Mutating a minibinder against a Lachnospiraceae thioesterase domain

This site on a thioesterase domain-containing protein from unclassified Lachnospiraceae mixes acidic, basic and nonpolar side chains. A binder must cover the nonpolar ones while replacing the water it strips from the rest. All structures and outcomes here are computed, not measured.

Target: MKNYDEIRNHFYGTLGFIQLLDMRITELKEGYCKGEMPLRPEILNPLGTVHGGCTFALADTIGGSAALTHGKSVVTVDSNIHYLAPACNTEKLIAEAKEIKYGATIALYEVNVYKDDGTMVATSTQSYFIVSDRAPGRED

Starting binder: RFPLELEDMSPKSLKVLLKSTERRLRYYKRRLRRTPKGDKMTRKFSRRMIREYRAERRAVKRELAAQ

The two are predicted to dock like this:
Amino acid sequence: MKNYDEIRNHFYGTLGFIQLLDMRITELKEGYCKGEMPLRPEILNPLGTVHGGCTFALADTIGGSAALTHGKSVVTVDSNIHYLAPACNTEKLIAEAKEIKYGATIALYEVNVYKDDGTMVATSTQSYFIVSDRAPGRED
Amino acid sequence: RFPLELEDMSPKSLKVLLKSTERRLRYYKRRLRRTPKGDKMTRKFSRRMIREYRAERRAVKRELAAQ
Repeated sequence: MKNYDEIRNHFYGTLGFIQLLDMRITELKEGYCKGEMPLRPEILNPLGTVHGGCTFALADTIGGSAALTHGKSVVTVDSNIHYLAPACNTEKLIAEAKEIKYGATIALYEVNVYKDDGTMVATSTQSYFIVSDRAPGRED
Repeated sequence: RFPLELEDMSPKSLKVLLKSTERRLRYYKRRLRRTPKGDKMTRKFSRRMIREYRAERRAVKRELAAQ
């Protein structure tokens, strides 16, 4: 029943920001996504910490992927992120998105970002607007 | 060891992932070749990514063969 091919094709199938940052999905379930981003030298500050914008990009992308498990397109409409620890001394960052609410118009997710050792480097709340139903004949 | 839940992926999704893995592997192989030997950090990172994507490719191919 849940085959998420559309989500994986979106994530891996074309050139873009996801591929520029080498993001990968590691787990995908209804309303849930876990993914990773390696610490490429290009995303590091001089002290070896990940640029906060790249940490956000991972959180937003993984949150959006979790929202896509419901079958409709989404776009980010609001975000709040708090950086709790330096993103350094790790080979990758890991983001975990958990659904708070999937409504008729707005979907809300908690997305936390971790180091390899489990240290939380950021916590976020991501809000997505549910854009359209691609299935012919579907009514809201 | 390898964190991807490959057994939950359809053959179609595994093929898409395999193409992405091979593209990323080619990228890092080229990057390693073009990175000056004095840039030890970039070369070390590239070698690590090559190892990881080779392992990913092996795992994806094994799962496709099993399905």

Mutations are always in the 67-residue binder. Each design is made from and compared with the incumbent, the best so far.

1. Problem: What does p.Glu5Asp do in the N-terminal loop? Solution: The design scores far above the start and becomes the incumbent. The start has no reliable pose, whereas now the shorter acid grazes target Thr26. So faint a contact does not explain the gain.

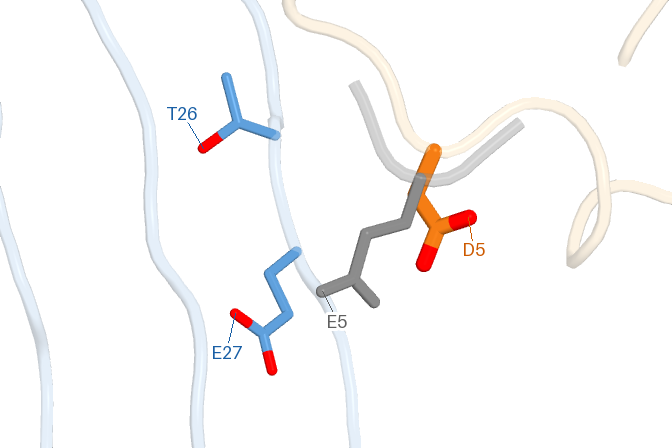
p.Glu5Asp near target Thr26 and Glu27, with the old side chain gray, the new one orange and target residues blue. Throughout, dashed lines are the polar contacts of just the one model drawn; a bond that most other predictions lack is treated as absent in the text.

2. Problem: How does p.Phe45His fare in helix 2? Solution: Computed binding goes down sharply, and Phe45 stays. Phenylalanine lies against target Pro38, Leu39, Arg40 and Pro41, but histidine reaches only Pro41. The smaller, polar ring probably covers this proline-rich loop poorly.

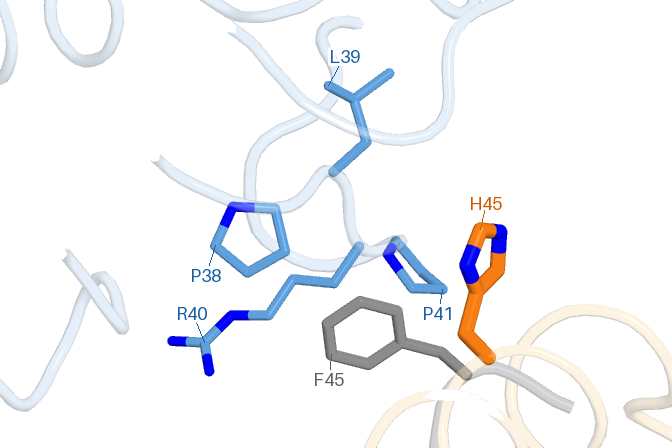
p.Phe45His with target Pro38, Leu39, Arg40 and Pro41.

3. Problem: What follows from p.Ser20Asn with p.Tyr28His in helix 1? Solution: The design ranks higher, and both mutations carry forward. Serine only rests on target Tyr12; the longer asparagine also meets target Gln19 and hydrogen-bonds to the Tyr12 backbone and target Arg24. His28 keeps tyrosine's hydrogen bond to target Asp22 but loses the one to Arg40. This design alone cannot divide the credit.

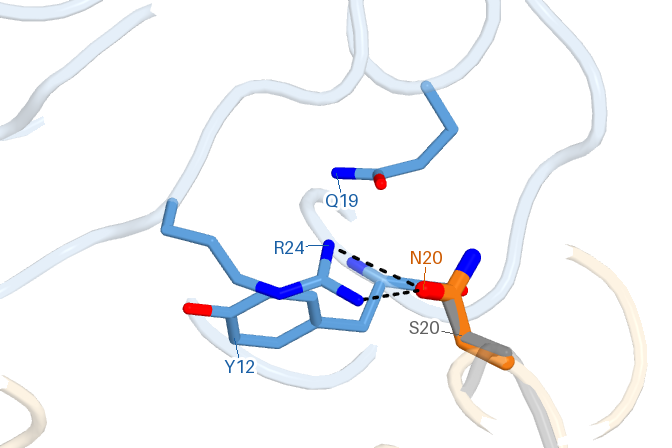
p.Ser20Asn with target Tyr12, Gln19 and Arg24.

4. Problem: What happens with p.Asp8Ser in the loop and p.Glu56Ser in helix 2? Solution: The pair scores far below the incumbent and is dropped. Ser56 gives up glutamate's salt bridge with target Arg24, while position 8 barely meets the target either way. The pose shifts, and binder Val16 leaves target Tyr12. Losing either acid could be responsible.

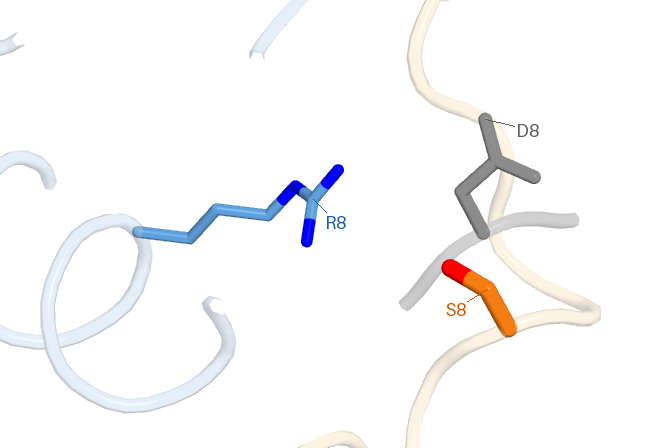
p.Asp8Ser with target Arg8.

5. Problem: What is the effect of p.Leu17Val in helix 1? Solution: It ranks lower, so Leu17 remains. Both side chains touch target Tyr12, but with valine, binder Asn20 loses its bond to the Tyr12 backbone and binder Ser13 leaves target Arg8. The shorter, β-branched residue may seat the helix differently.

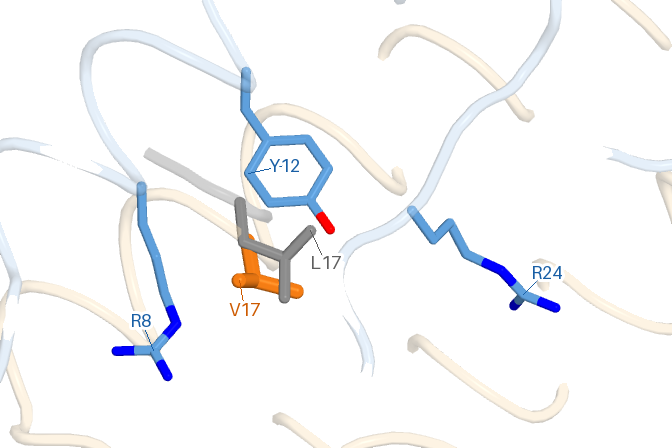
p.Leu17Val with target Arg8, Tyr12 and Arg24.

6. Problem: How do p.Arg1Gly and p.Leu4Ile fare at the N-terminus? Solution: The design scores about level with the incumbent, which stays. Position 1 has no lasting target contact in either form. Leu4 lies against target Arg24 and Thr26, and isoleucine retains Arg24, apparently enough nonpolar contact here.

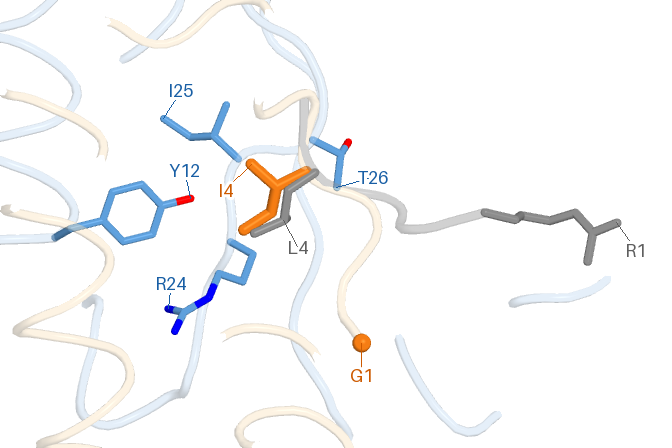
p.Leu4Ile and p.Arg1Gly with target Tyr12, Arg24, Ile25 and Thr26.

7. Problem: What comes of p.Asp5Glu in the loop with p.Asn20Ser in helix 1? Solution: Computed binding goes down, and neither is kept. In the incumbent, binder Asp5 forms a salt bridge with target Arg8; the longer glutamate instead sits by target Glu27, a like charge. Ser20 lacks asparagine's hydrogen bonds. Either change could account for the decline.

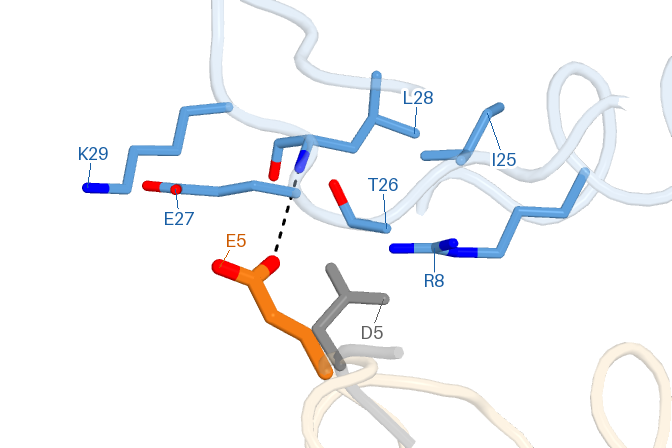
p.Asp5Glu with target Arg8, Thr26 and Glu27.

8. Problem: What does p.Lys12Arg do in helix 1? Solution: The ranking is essentially unchanged, and Lys12 stays. Lysine brushes target Asp5, and arginine brushes Asp5 and Asn9. Swapping positive side chains at the fringe seems to matter little.

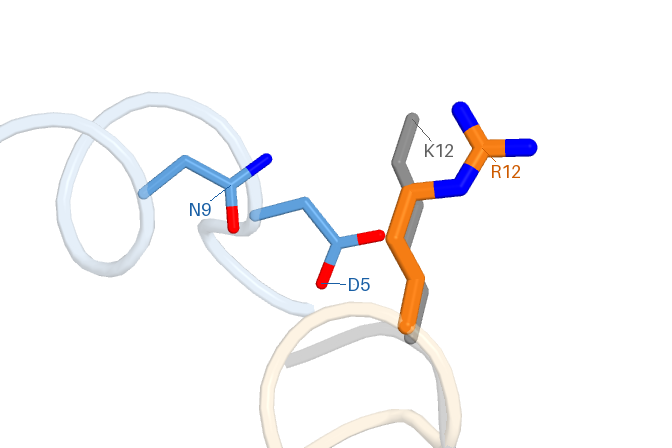
p.Lys12Arg with target Asp5 and Asn9.

9. Problem: How does p.Asp8Asn fare in the loop? Solution: It ranks much lower and is discarded. Aspartate only skims target Asn3, and asparagine skims Lys2 and Asn3, so direct contacts do not explain the drop. Elsewhere, binder Ser13 leaves target Arg8 and binder Val16 leaves Tyr12. The negative charge may help position the loop and adjoining helix.

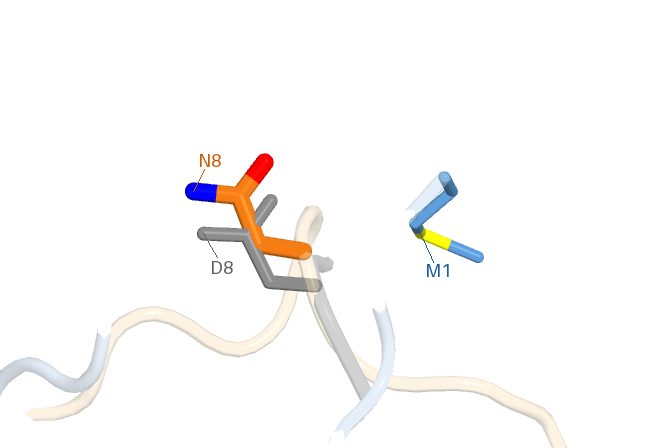
p.Asp8Asn with target Met1.

10. Problem: What follows from p.Thr42Val with p.Arg48Leu in helix 2? Solution: Computed binding goes down steeply, and the incumbent stands. Val42 sits more fully on target Pro41 than threonine does. Leu48, however, loses arginine's salt bridge and backbone hydrogen bond to target Glu91. That loss is a plausible cause, though the mutations are not separated.

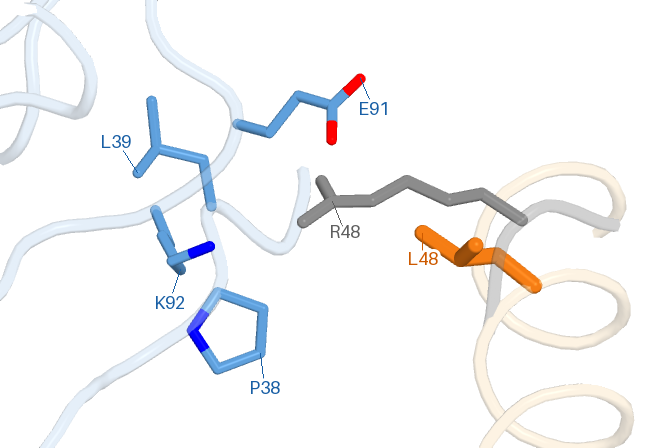
p.Arg48Leu with target Pro38, Leu39, Glu91 and Lys92.

11. Problem: What happens with p.Arg48Ile and p.Tyr53Trp in helix 2? Solution: The design scores far below the incumbent, with no dependable pose, and is set aside. Isoleucine cannot supply Arg48's charge for target Glu91. The bulkier tryptophan lacks the hydroxyl of Tyr53, which hydrogen-bonds to target Asp22 and lies against target Arg24. Either substitution might unseat the binder.

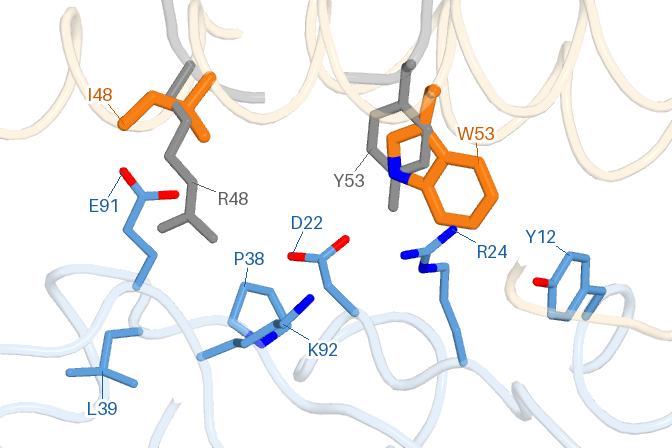
p.Tyr53Trp and p.Arg48Ile with target Asp22, Arg24 and Glu91.

12. Problem: What is the effect of p.Met49Val in helix 2? Solution: The design ranks far lower, so Met49 is retained. Methionine spans target Asp22 and Pro38, while valine scarcely reaches Pro38. Binder Asn20 also loses its hydrogen bonds, suggesting that a long, flexible side chain here supports the wider interface.

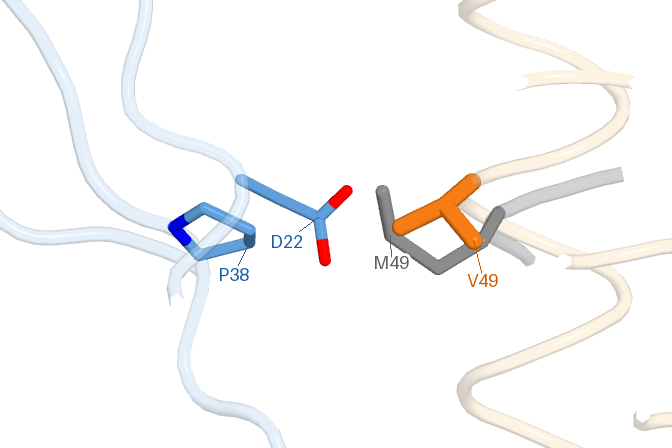
p.Met49Val with target Asp22 and Pro38.

13. Problem: How does p.Asn20Ser fare alone in helix 1? Solution: It scores below the incumbent, and Asn20 stays. Serine still touches target Tyr12 but lacks the bonds to its backbone and to target Arg24. Binder Arg24 also loses its salt bridge with target Asp22. This isolates a benefit of Asn20, probably from its amide, and could account for design 7 without any penalty from Glu5.

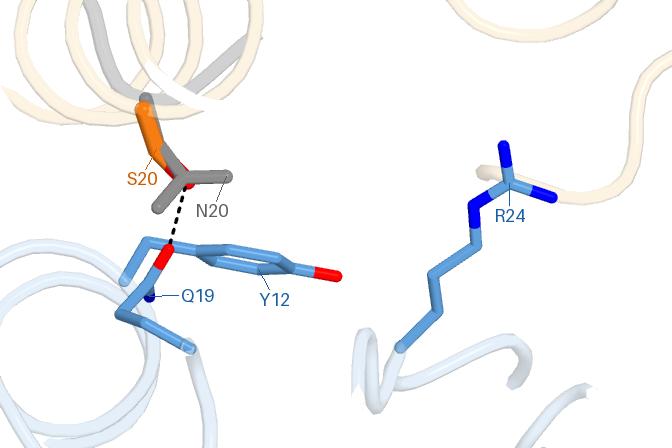
p.Asn20Ser with target Tyr12, Gln19 and Arg24.

14. Problem: What does p.Arg24Leu do in helix 1? Solution: Computed binding goes far down, no trustworthy pose emerges, and the mutation is rejected. Binder Arg24 pairs with target Asp22 and hydrogen-bonds to the target Gln19 backbone. Leucine can do neither, which apparently outweighs any relief from the nearby like charge of target Arg40.

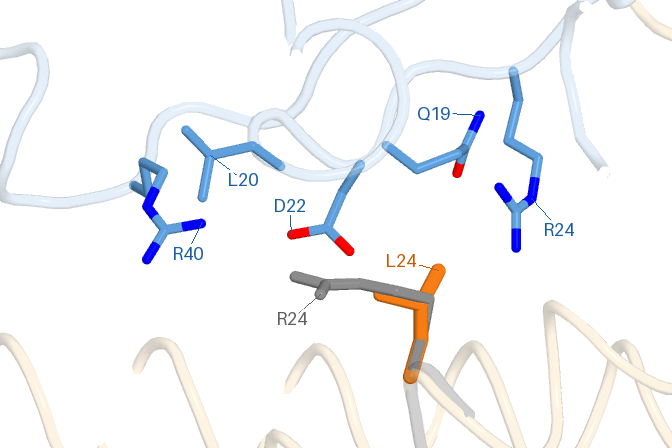
p.Arg24Leu laid onto the incumbent's pose, with target Gln19, Asp22 and Arg40.

15. Problem: What comes of p.Asp8Asn in the loop with p.Tyr53Leu in helix 2? Solution: The pair ranks much lower and is not adopted. Leu53 loses tyrosine's hydrogen bond to target Asp22 and only grazes target Arg24, while Asn8 remains peripheral. Since p.Asp8Asn alone causes a large drop, the cost of Leu53 is uncertain.

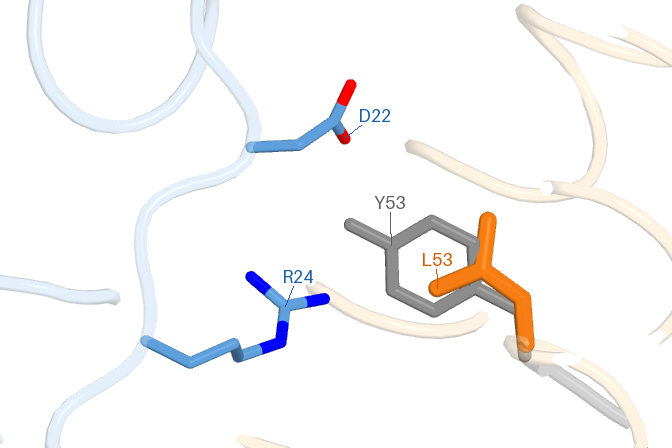
p.Tyr53Leu with target Asp22 and Arg24.

16. Problem: What follows from p.Ser13Lys in helix 1? Solution: The design scores far below the incumbent and has no credible pose, so Ser13 stays. Serine hydrogen-bonds to target Asp5 and nestles against target Arg8. A long, positive lysine may crowd this spot and repel that arginine.

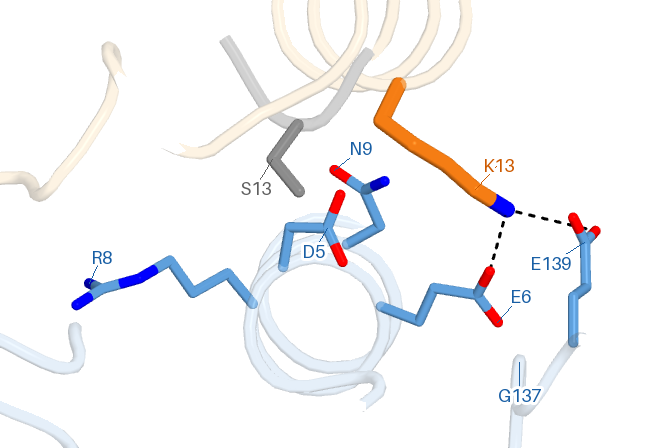
p.Ser13Lys with target Asp5, Glu6, Arg8 and Asn9.

The best overall is design 3, carrying p.Glu5Asp, p.Ser20Asn and p.Tyr28His. It ranks far above the start and has a confidently predicted interface.

Final binder: RFPLDLEDMSPKSLKVLLKNTERRLRYHKRRLRRTPKGDKMTRKFSRRMIREYRAERRAVKRELAAQ

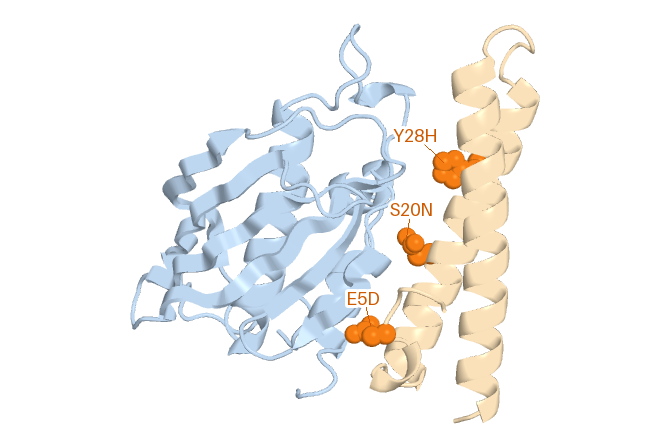
The final complex, with the target pale blue, the binder pale orange and side chains that differ from the start as orange spheres.

Against this target, the predictions favor well-placed polar groups beside nonpolar side chains with enough reach. On helix 1, they favor a small Ser13 by target Asp5 and Arg8, Leu17 on target Tyr12, the Asn20 amide between that tyrosine's backbone and target Arg24, and a positive binder Arg24 facing target Asp22. On helix 2, they favor aromatic Phe45 over the target's Pro38 to Pro41 loop and a long Met49 between target Asp22 and Pro38. Binder Arg48, Tyr53 and Glu56 suit target Glu91, Asp22 and Arg24 respectively, but are changed only alongside other mutations, so their importance is less certain.

In the binder's loop, the predictions favor Asp8 despite its faint contacts, and Asp5, whose advantage is clear only in the starting background. Binder positions 1, 4 and 12 tolerate the changes tried. The changes to avoid are shortening the packing residues at 17 and 49, putting histidine at 45 or lysine at 13, trimming Asn20 to serine, and removing the charge at 8 or 24.